# Mutating a minibinder against a DUF1090 domain-containing protein

The binder covers a mostly helical, highly charged surface of a DUF1090 domain-containing protein from Gammaproteobacteria. Lysines and arginines cluster at one end of this surface and mingle with glutamates along the rest.

Target sequence: MIKKSLCVGLLALLPLSHALADEALKGCAAKEHAILEQIESAKKYDNQRKLEGLEEALSQVRQHCTDEGLLRDRQAKVRKQEREVEERIQDLKDAQASGKQDKIKKRMQKLEEAKAELEEAKAELLK

Starting minibinder, 63 residues: QKSEQIKNEIREYKFEFDRAEIALDDAADAGGSDAVAEKISFLINKMISITLQFLKKLYKILQ

Co-folded model of the target and the binder:
């Protein structure tokens, strides 16, 4: 009887702990945390020049970073990369119409490069 | 933070350079008219300008 009550109490606390742990840092909080970690490393290795630069970066994030502004900037980068992919698709279509094999291969490579940059920009949205 | 700025500048440089390079390749395919030669010269100068502006931005970041 006492064991059943204790087990129920422990189980109720575990889900709450998991819910709190699921709030991983994102956006400006993640940028600040990364800078703070780099500051601790710079102090550990006595790198005064890097420390001064990191403290300036921390101040800039604290004063000017907003999650809305960061998201807007990252979304604008994604839209720019989407336009680049669209241009490379049209370039490939024009090369295909020409029938020139070496030109088609070059345009396919440029398209794949643009698609890789787009995926990188999309991945930054999740950080 | 300089590393992030440099990565962004390299990406911007690559996109501008690739656009000009593609236009240059297309112009070279068009043949040897005087108008095509003028366009080729313009594109080469544009690529040089893009590269010089990229280097200037890198200098500012690295100071």
């Amino acid at each position: 009887m006492i064991k059943k009550s204790l087990c129920v109490g422990l189980l109720a606390l575990l889900p709450l702990s998991h819910a709190l742990a699921d709030e991983a840092l994102k956006g400006c909080a993640a940028k600040e945390h990364a800078i703070l970690e780099q500051i601790e490393s710079a102090k550990k290795y006595d790198n005064q020049r890097k420390l001064e630069g990191l403290e300036e970066a921390l101040s800039q994030v604290r004063q000017h970073c907003t999650d809305e502004g960061l998201l807007r900037d990252r979304q604008a980068k994604v839209r720019k990369q989407e336009r680049e992919v669209e241009e490379r698709i049209q370039d490939l279509k024009d090369a295909q119409a020409s029938g020139k094999q070496d030109k088609i291969k070059k345009r396919m490579q440029k398209l794949e490069e643009a698609k890789a940059e787009l995926e990188e920009a999309k991945a930054e949205l999740l950080k | 933070q300089k590393s992030e700025q440099i990565k962004n500048e390299i990406r911007e440089y690559k996109f501008e350079f690739d656009r000009a390079e593609i236009a240059l390749d297309d112009a070279a395919d068009a043949g040897g008219s005087d108008a095509v030669a003028e366009k080729i010269s313009f594109l080469i100068n544009k690529m040089i300008s893009i590269t010089l502006q990229f280097l200037k931005k890198l200098y500012k970041i690295l100071q």

The binder's first helix lies along the site. Its D25, D26 and D29 face the target's basic cluster of K100, K103, K106 and R107, while its R11, K14 and R19 pair with target glutamates. Every structure and outcome here reflects how a prediction model sees the interface, and none is a laboratory measurement.

## F15->Q

What happens when glutamine replaces a phenylalanine midway along the first helix?

F15->Q is predicted to stabilize the complex. The old ring rests against target E84. Glutamine keeps that contact and adds hydrogen bonds to target K80 and Q81, so an amide probably suits these polar surroundings better than a hydrophobic ring. This variant becomes the current lead.

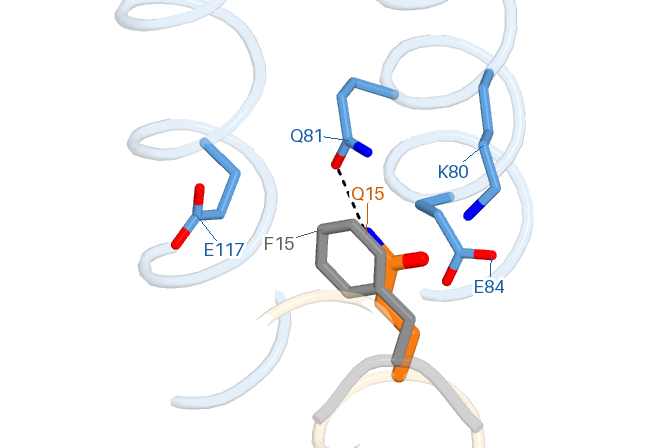
F15->Q beside target K80, Q81, E84 and E117, with the old side chain gray, the new one orange and target residues blue. The close-ups each come from a single predicted structure, whose polar contacts are dashed; the description keeps to bonds found in a majority of the models.

## E12->I, D18->E and I22->L

How does the binder fare with one acid removed, another lengthened and a branch moved?

The combination is predicted to be severely damaging. In the current lead, E12 and D18 form salt bridges with target K80 and K110, and I22 nestles against target R88, D91 and R107. The variant cannot be placed reliably on the target, and no single mutation can be blamed.

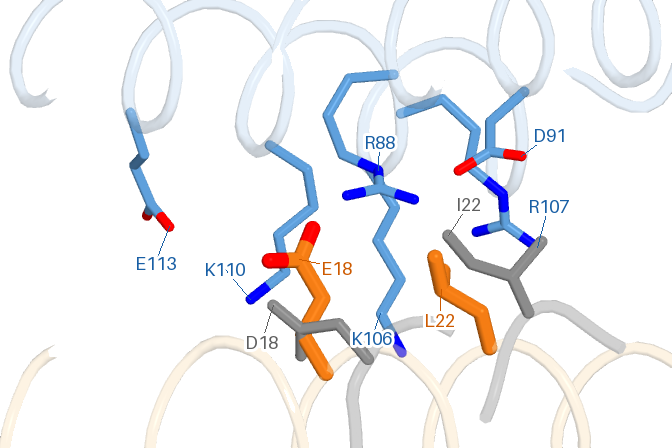
I22->L and D18->E near target R88, D91, R107, K110 and E113.

## D29->Q

Can a neutral amide stand in for this aspartate?

D29->Q is expected to reduce affinity sharply. D29 makes salt bridges with target K100 and K103. Glutamine still reaches both lysines through hydrogen bonds, which suggests that the negative charge matters beyond simply touching them.

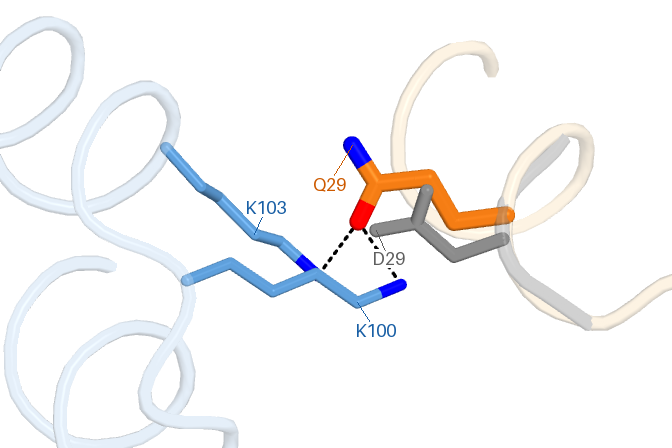
D29->Q with target K100 and K103.

## S41->A

Does removing a hydroxyl from the second helix matter?

S41->A is predicted to be tolerated, with no clear change. Neither side chain makes lasting contact with the target, which probably explains the indifference. The current lead keeps S41.

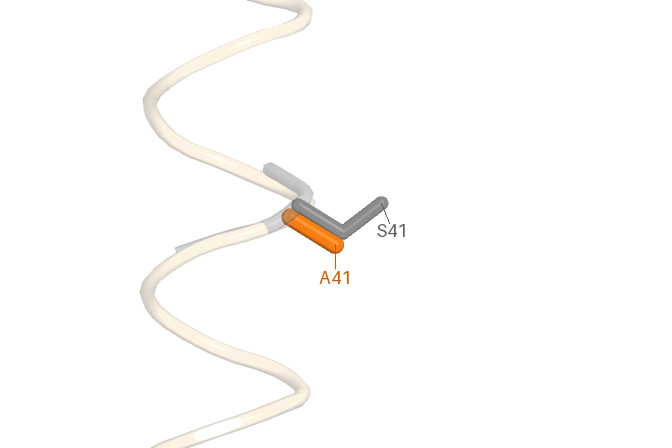
S41->A, with no target residue close enough to draw.

## N8->D, Q15->R and I22->N

What follows from adding two charges and making position 22 polar?

Together these mutations are predicted to destabilize the complex greatly. In the current lead, N8 only grazes target K77, Q15 hydrogen-bonds to target K80 and Q81, and I22 supplies nonpolar packing. Arginine might repel K80, and asparagine might pack poorly, but the variant has no dependable modelled arrangement to check either idea against.

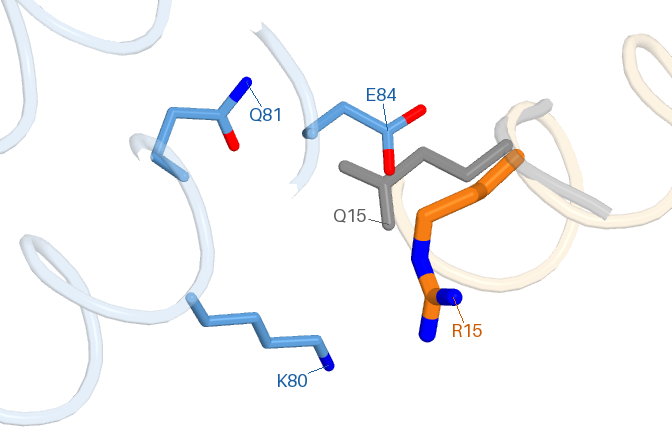
Q15->R near target K80, Q81 and E84.

## D25->L and D29->E

What if one aspartate becomes hydrophobic and another grows longer?

A large drop in affinity is expected. Leucine cannot reproduce the salt bridge from D25 to target R107, and glutamate may misplace the charge that D29 offers target K100 and K103. Both explanations are tentative, since the variant's position on the target is uncertain.

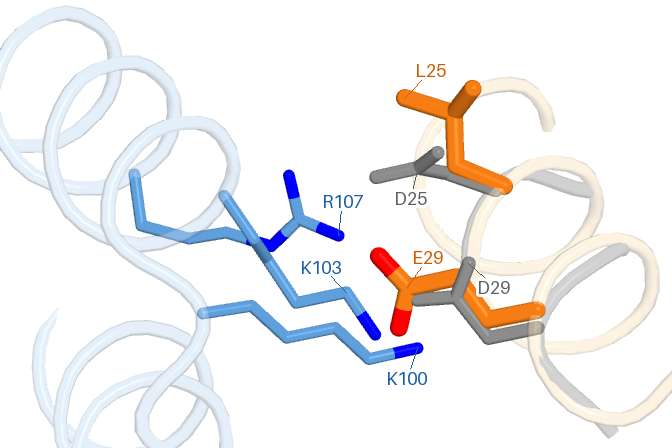
D29->E and D25->L laid onto the earlier design's pose, with target K100, K103 and R107.

## N8->Y, Q15->M and D25->W

How do three more hydrophobic side chains suit the first helix?

They are predicted to be highly damaging as a set, and no convincing binding geometry emerges. Methionine lacks the amide that Q15 presents to target K80 and Q81, and tryptophan lacks the charge that D25 presents to target R107. Those losses plausibly contribute, as might the added bulk.

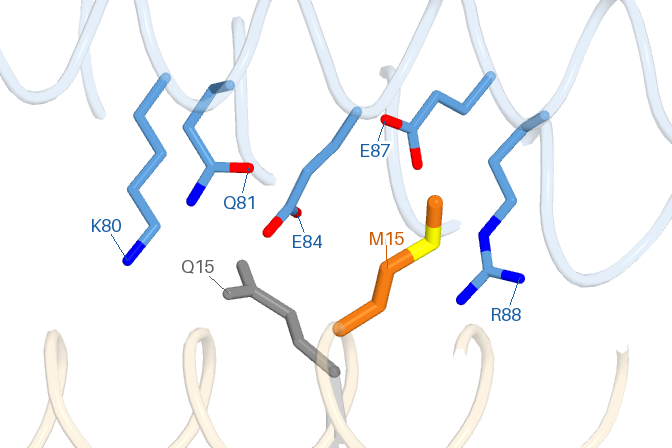
Q15->M among target K80, Q81, E84, E87 and R88.

## E12->W

What is the effect of trading this glutamate for a large aromatic ring?

E12->W is expected to leave affinity about the same. The salt bridge to target K80 disappears, and tryptophan finds no steady partner, while binder K14 gains packing against target E113. The bridge seems dispensable, or its loss is offset. The current lead retains E12.

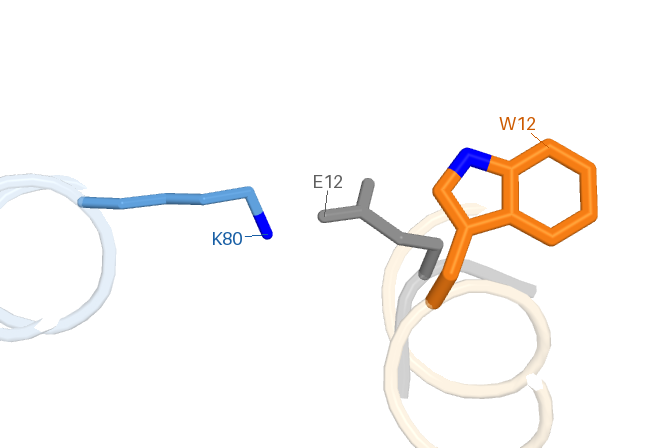
E12->W beside target K80.

## Q15->S and I22->E

What comes of a shorter side chain at 15 and an acid at 22?

This pair is predicted to destabilize the complex markedly. Serine may be too short to reach target K80 and Q81 as Q15 does. Glutamate puts a charge where I22 touches target D91 as well as R88 and R107. With the variant's placement unresolved, neither explanation can be confirmed.

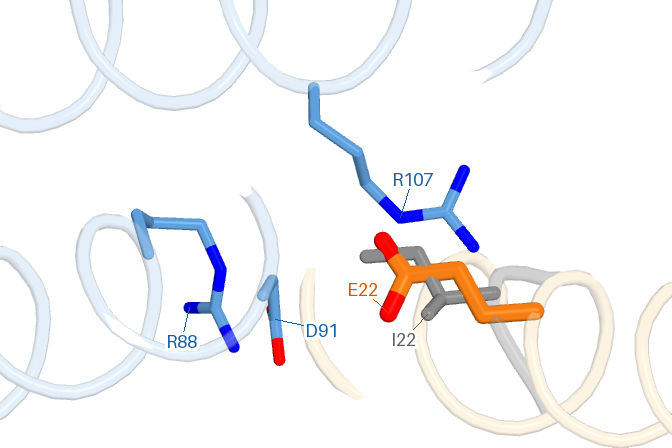
I22->E with target R88, D91 and R107.

## N8->D and E12->D

How does the design respond to two aspartates a helical turn apart?

The pair is expected to enhance affinity. Where N8 merely brushes target K77, D8 forms a salt bridge, and D12 preserves the bridge to target K80. Elsewhere, binder Q1 and the backbone of L62 gain hydrogen bonds to target Q38 and R49, respectively, while binder R11 loses its bridge to target E117. The added charge pair is a plausible cause, though neither mutation is tested alone. Both carry forward into the current lead.

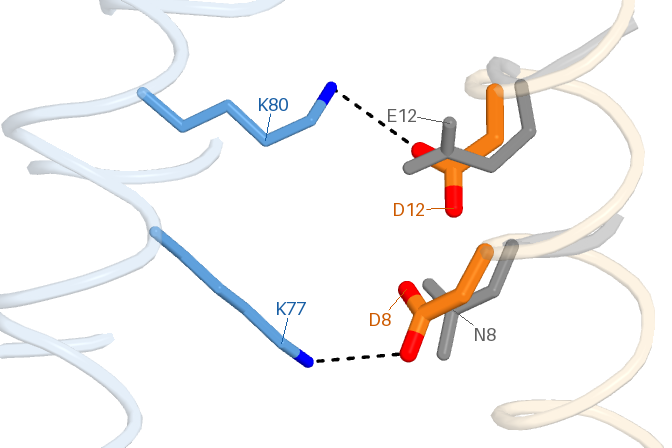
E12->D and N8->D with target K77 and K80.

## Q1->W, D18->Q and I22->D

What if the chain begins with tryptophan and an acid moves from 18 to 22?

The variant is predicted to be very damaging. W1, in the binder's opening loop, lies against target K31, V61 and C65 instead of bonding to Q38. Q18 touches target K110 without a salt bridge. D22 bridges to target R107 and K110 but sits near the like-charged D91. Binder D25 loses its bridge to R107, and binder Q15 its bond to K80. The new contacts apparently fail to repay these disruptions.

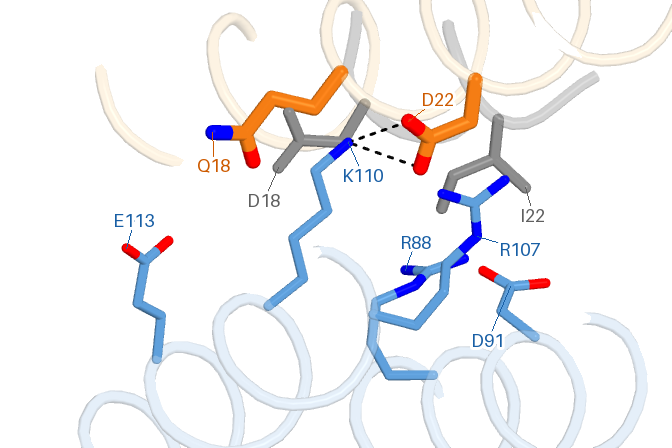
I22->D and D18->Q among target R88, D91, R107, K110 and E113.

## D18->E, D25->E and D29->Q

How do two longer acids and an amide compare with three aspartates?

They are expected to reduce affinity greatly, and the binder has no reliable modelled position. In the current lead, D18 pairs with target K110, D25 with K106 and R107, and D29 with K100 and K103. Because D29->Q is already damaging alone, this result says little about the two glutamates.

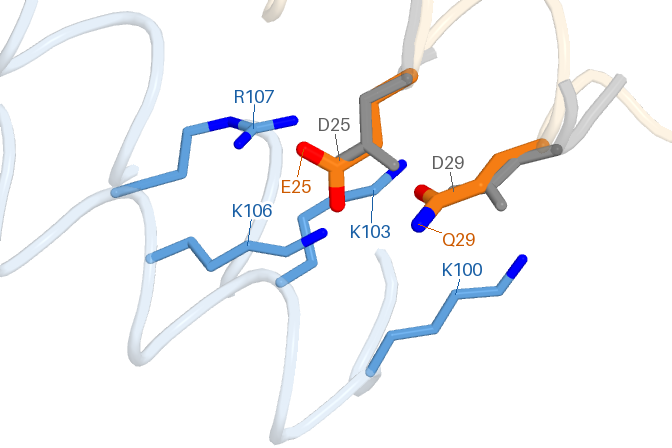
D25->E and D29->Q laid onto the earlier design's pose, with target K100, K103, K106 and R107.

## D8->Y and D29->Y

What do tyrosines near opposite ends of the first helix do?

They are predicted to destabilize the complex substantially. The salt bridges from D8 to target K77 and from D29 to target K100 and K103 vanish, and neither ring holds a steady contact. The binder shifts, losing hydrogen bonds to target Q38, R49 and K80. The two acids may help hold the helix in register.

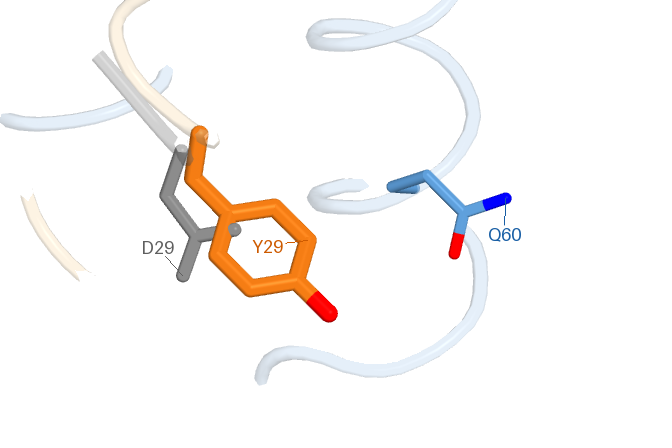
D29->Y near target Q60, with the old binder laid onto the new pose.

## K14->Q, E21->D and I22->T

What results from neutralizing a lysine and shrinking two adjacent side chains?

Predicted affinity falls steeply. In the current lead, K14 pairs with target E113 while lying near the like-charged K110, which binder E21 engages. The mutations could weaken both bridges and the packing at 22, but the modelled complex is too uncertain to tell.

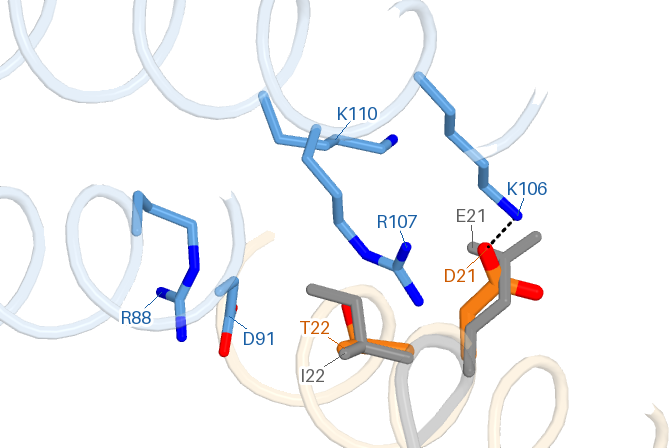
I22->T and E21->D near target R88, D91, K106, R107 and K110.

## K7->R

Does it matter which basic residue occupies position 7?

K7->R is predicted to be tolerated, without a clear gain. Arginine makes the same salt bridge to target E120 as lysine, consistent with their shared charge, while the hydrogen bonds from binder Q1 and L62 drop away. The current lead is unchanged.

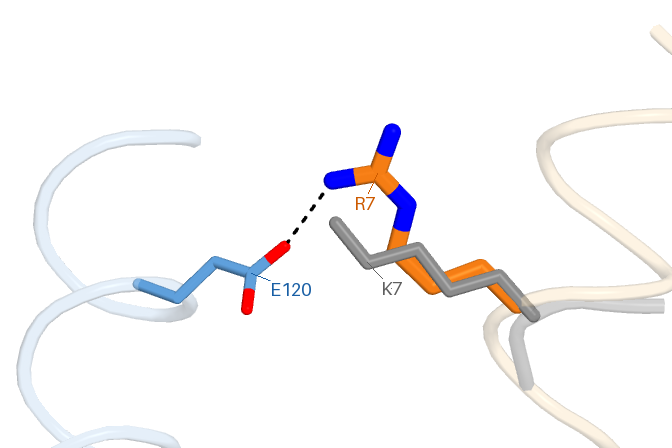
K7->R beside target E120.

## K14->E, E21->A and I22->V

How does a charge reversal combine with two smaller side chains?

The result is predicted to be strongly damaging, with no trustworthy placement of the binder. Glutamate at 14 could repel target E113, the partner of K14. Alanine cannot keep the bridge from E21 to target K110, and valine offers less packing surface than I22. Their separate shares are unknown.

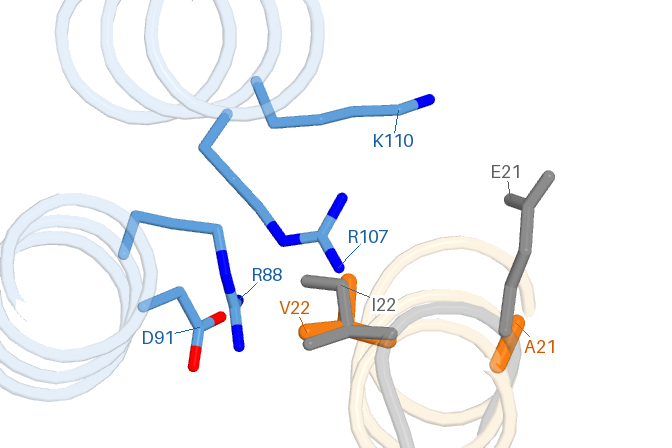
I22->V and E21->A with target R88, D91, R107 and K110.

## K7->R, I10->K and T51->H

What happens when arginine at 7 comes with a nearby lysine and a histidine in the second helix?

This combination is predicted to be advantageous. Whereas K7 pairs only with target E120, R7 packs and forms salt bridges with both E120 and E124, despite the nearby positive K127. Binder E4 gains a bridge to target R74, and binder R11 gains bridges to E117 and E120, though hydrogen bonds to target Q38 and K80 are lost.

Positions 10 and 51 have no steady target contact before or after. Since K7->R alone is neutral, one or both may help indirectly, in a way the contacts do not explain. All three mutations are kept.

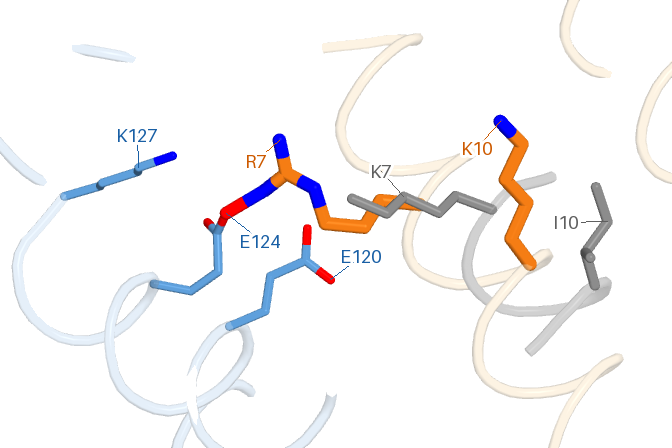
K7->R and I10->K with target E120, E124 and K127.

## What this target wants from a binder

The best design overall carries K7->R, N8->D, I10->K, E12->D, F15->Q and T51->H. Its interface is modelled with confidence, and its complex is predicted to be far more stable than the starting one.

Final sequence: QKSEQIRDEKRDYKQEFDRAEIALDDAADAGGSDAVAEKISFLINKMISIHLQFLKKLYKILQ

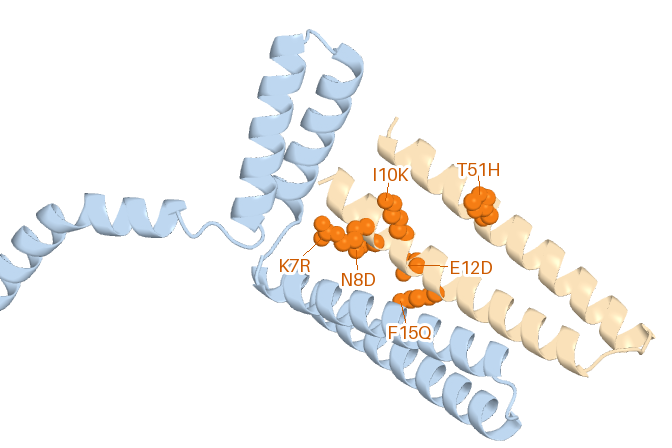
The whole final complex, with the target pale blue, the binder pale orange and side chains that differ from the start as orange spheres.

The predictions favor a helix whose charges complement the target's along its length. Binder D25, D26 and D29 meet the target's basic cluster, with the most direct evidence for a negative charge at 29. Binder D18 and E21 share target K110. Toward the other end, binder E4, D8 and D12 pair with target R74, K77 and K80, although position 12 also tolerates tryptophan. Basic side chains at binder positions 7, 11, 14 and 19 answer the target's glutamates.

In the middle, the predictions favor a hydrogen-bonding glutamine at 15 and keeping isoleucine at 22. Every variant that replaces I22 fares much worse, though each carries other mutations too. They argue against neutralizing D29, exchanging the acids facing the basic cluster for bulky hydrophobic residues, or altering several central contacts at once, even with chemically similar side chains.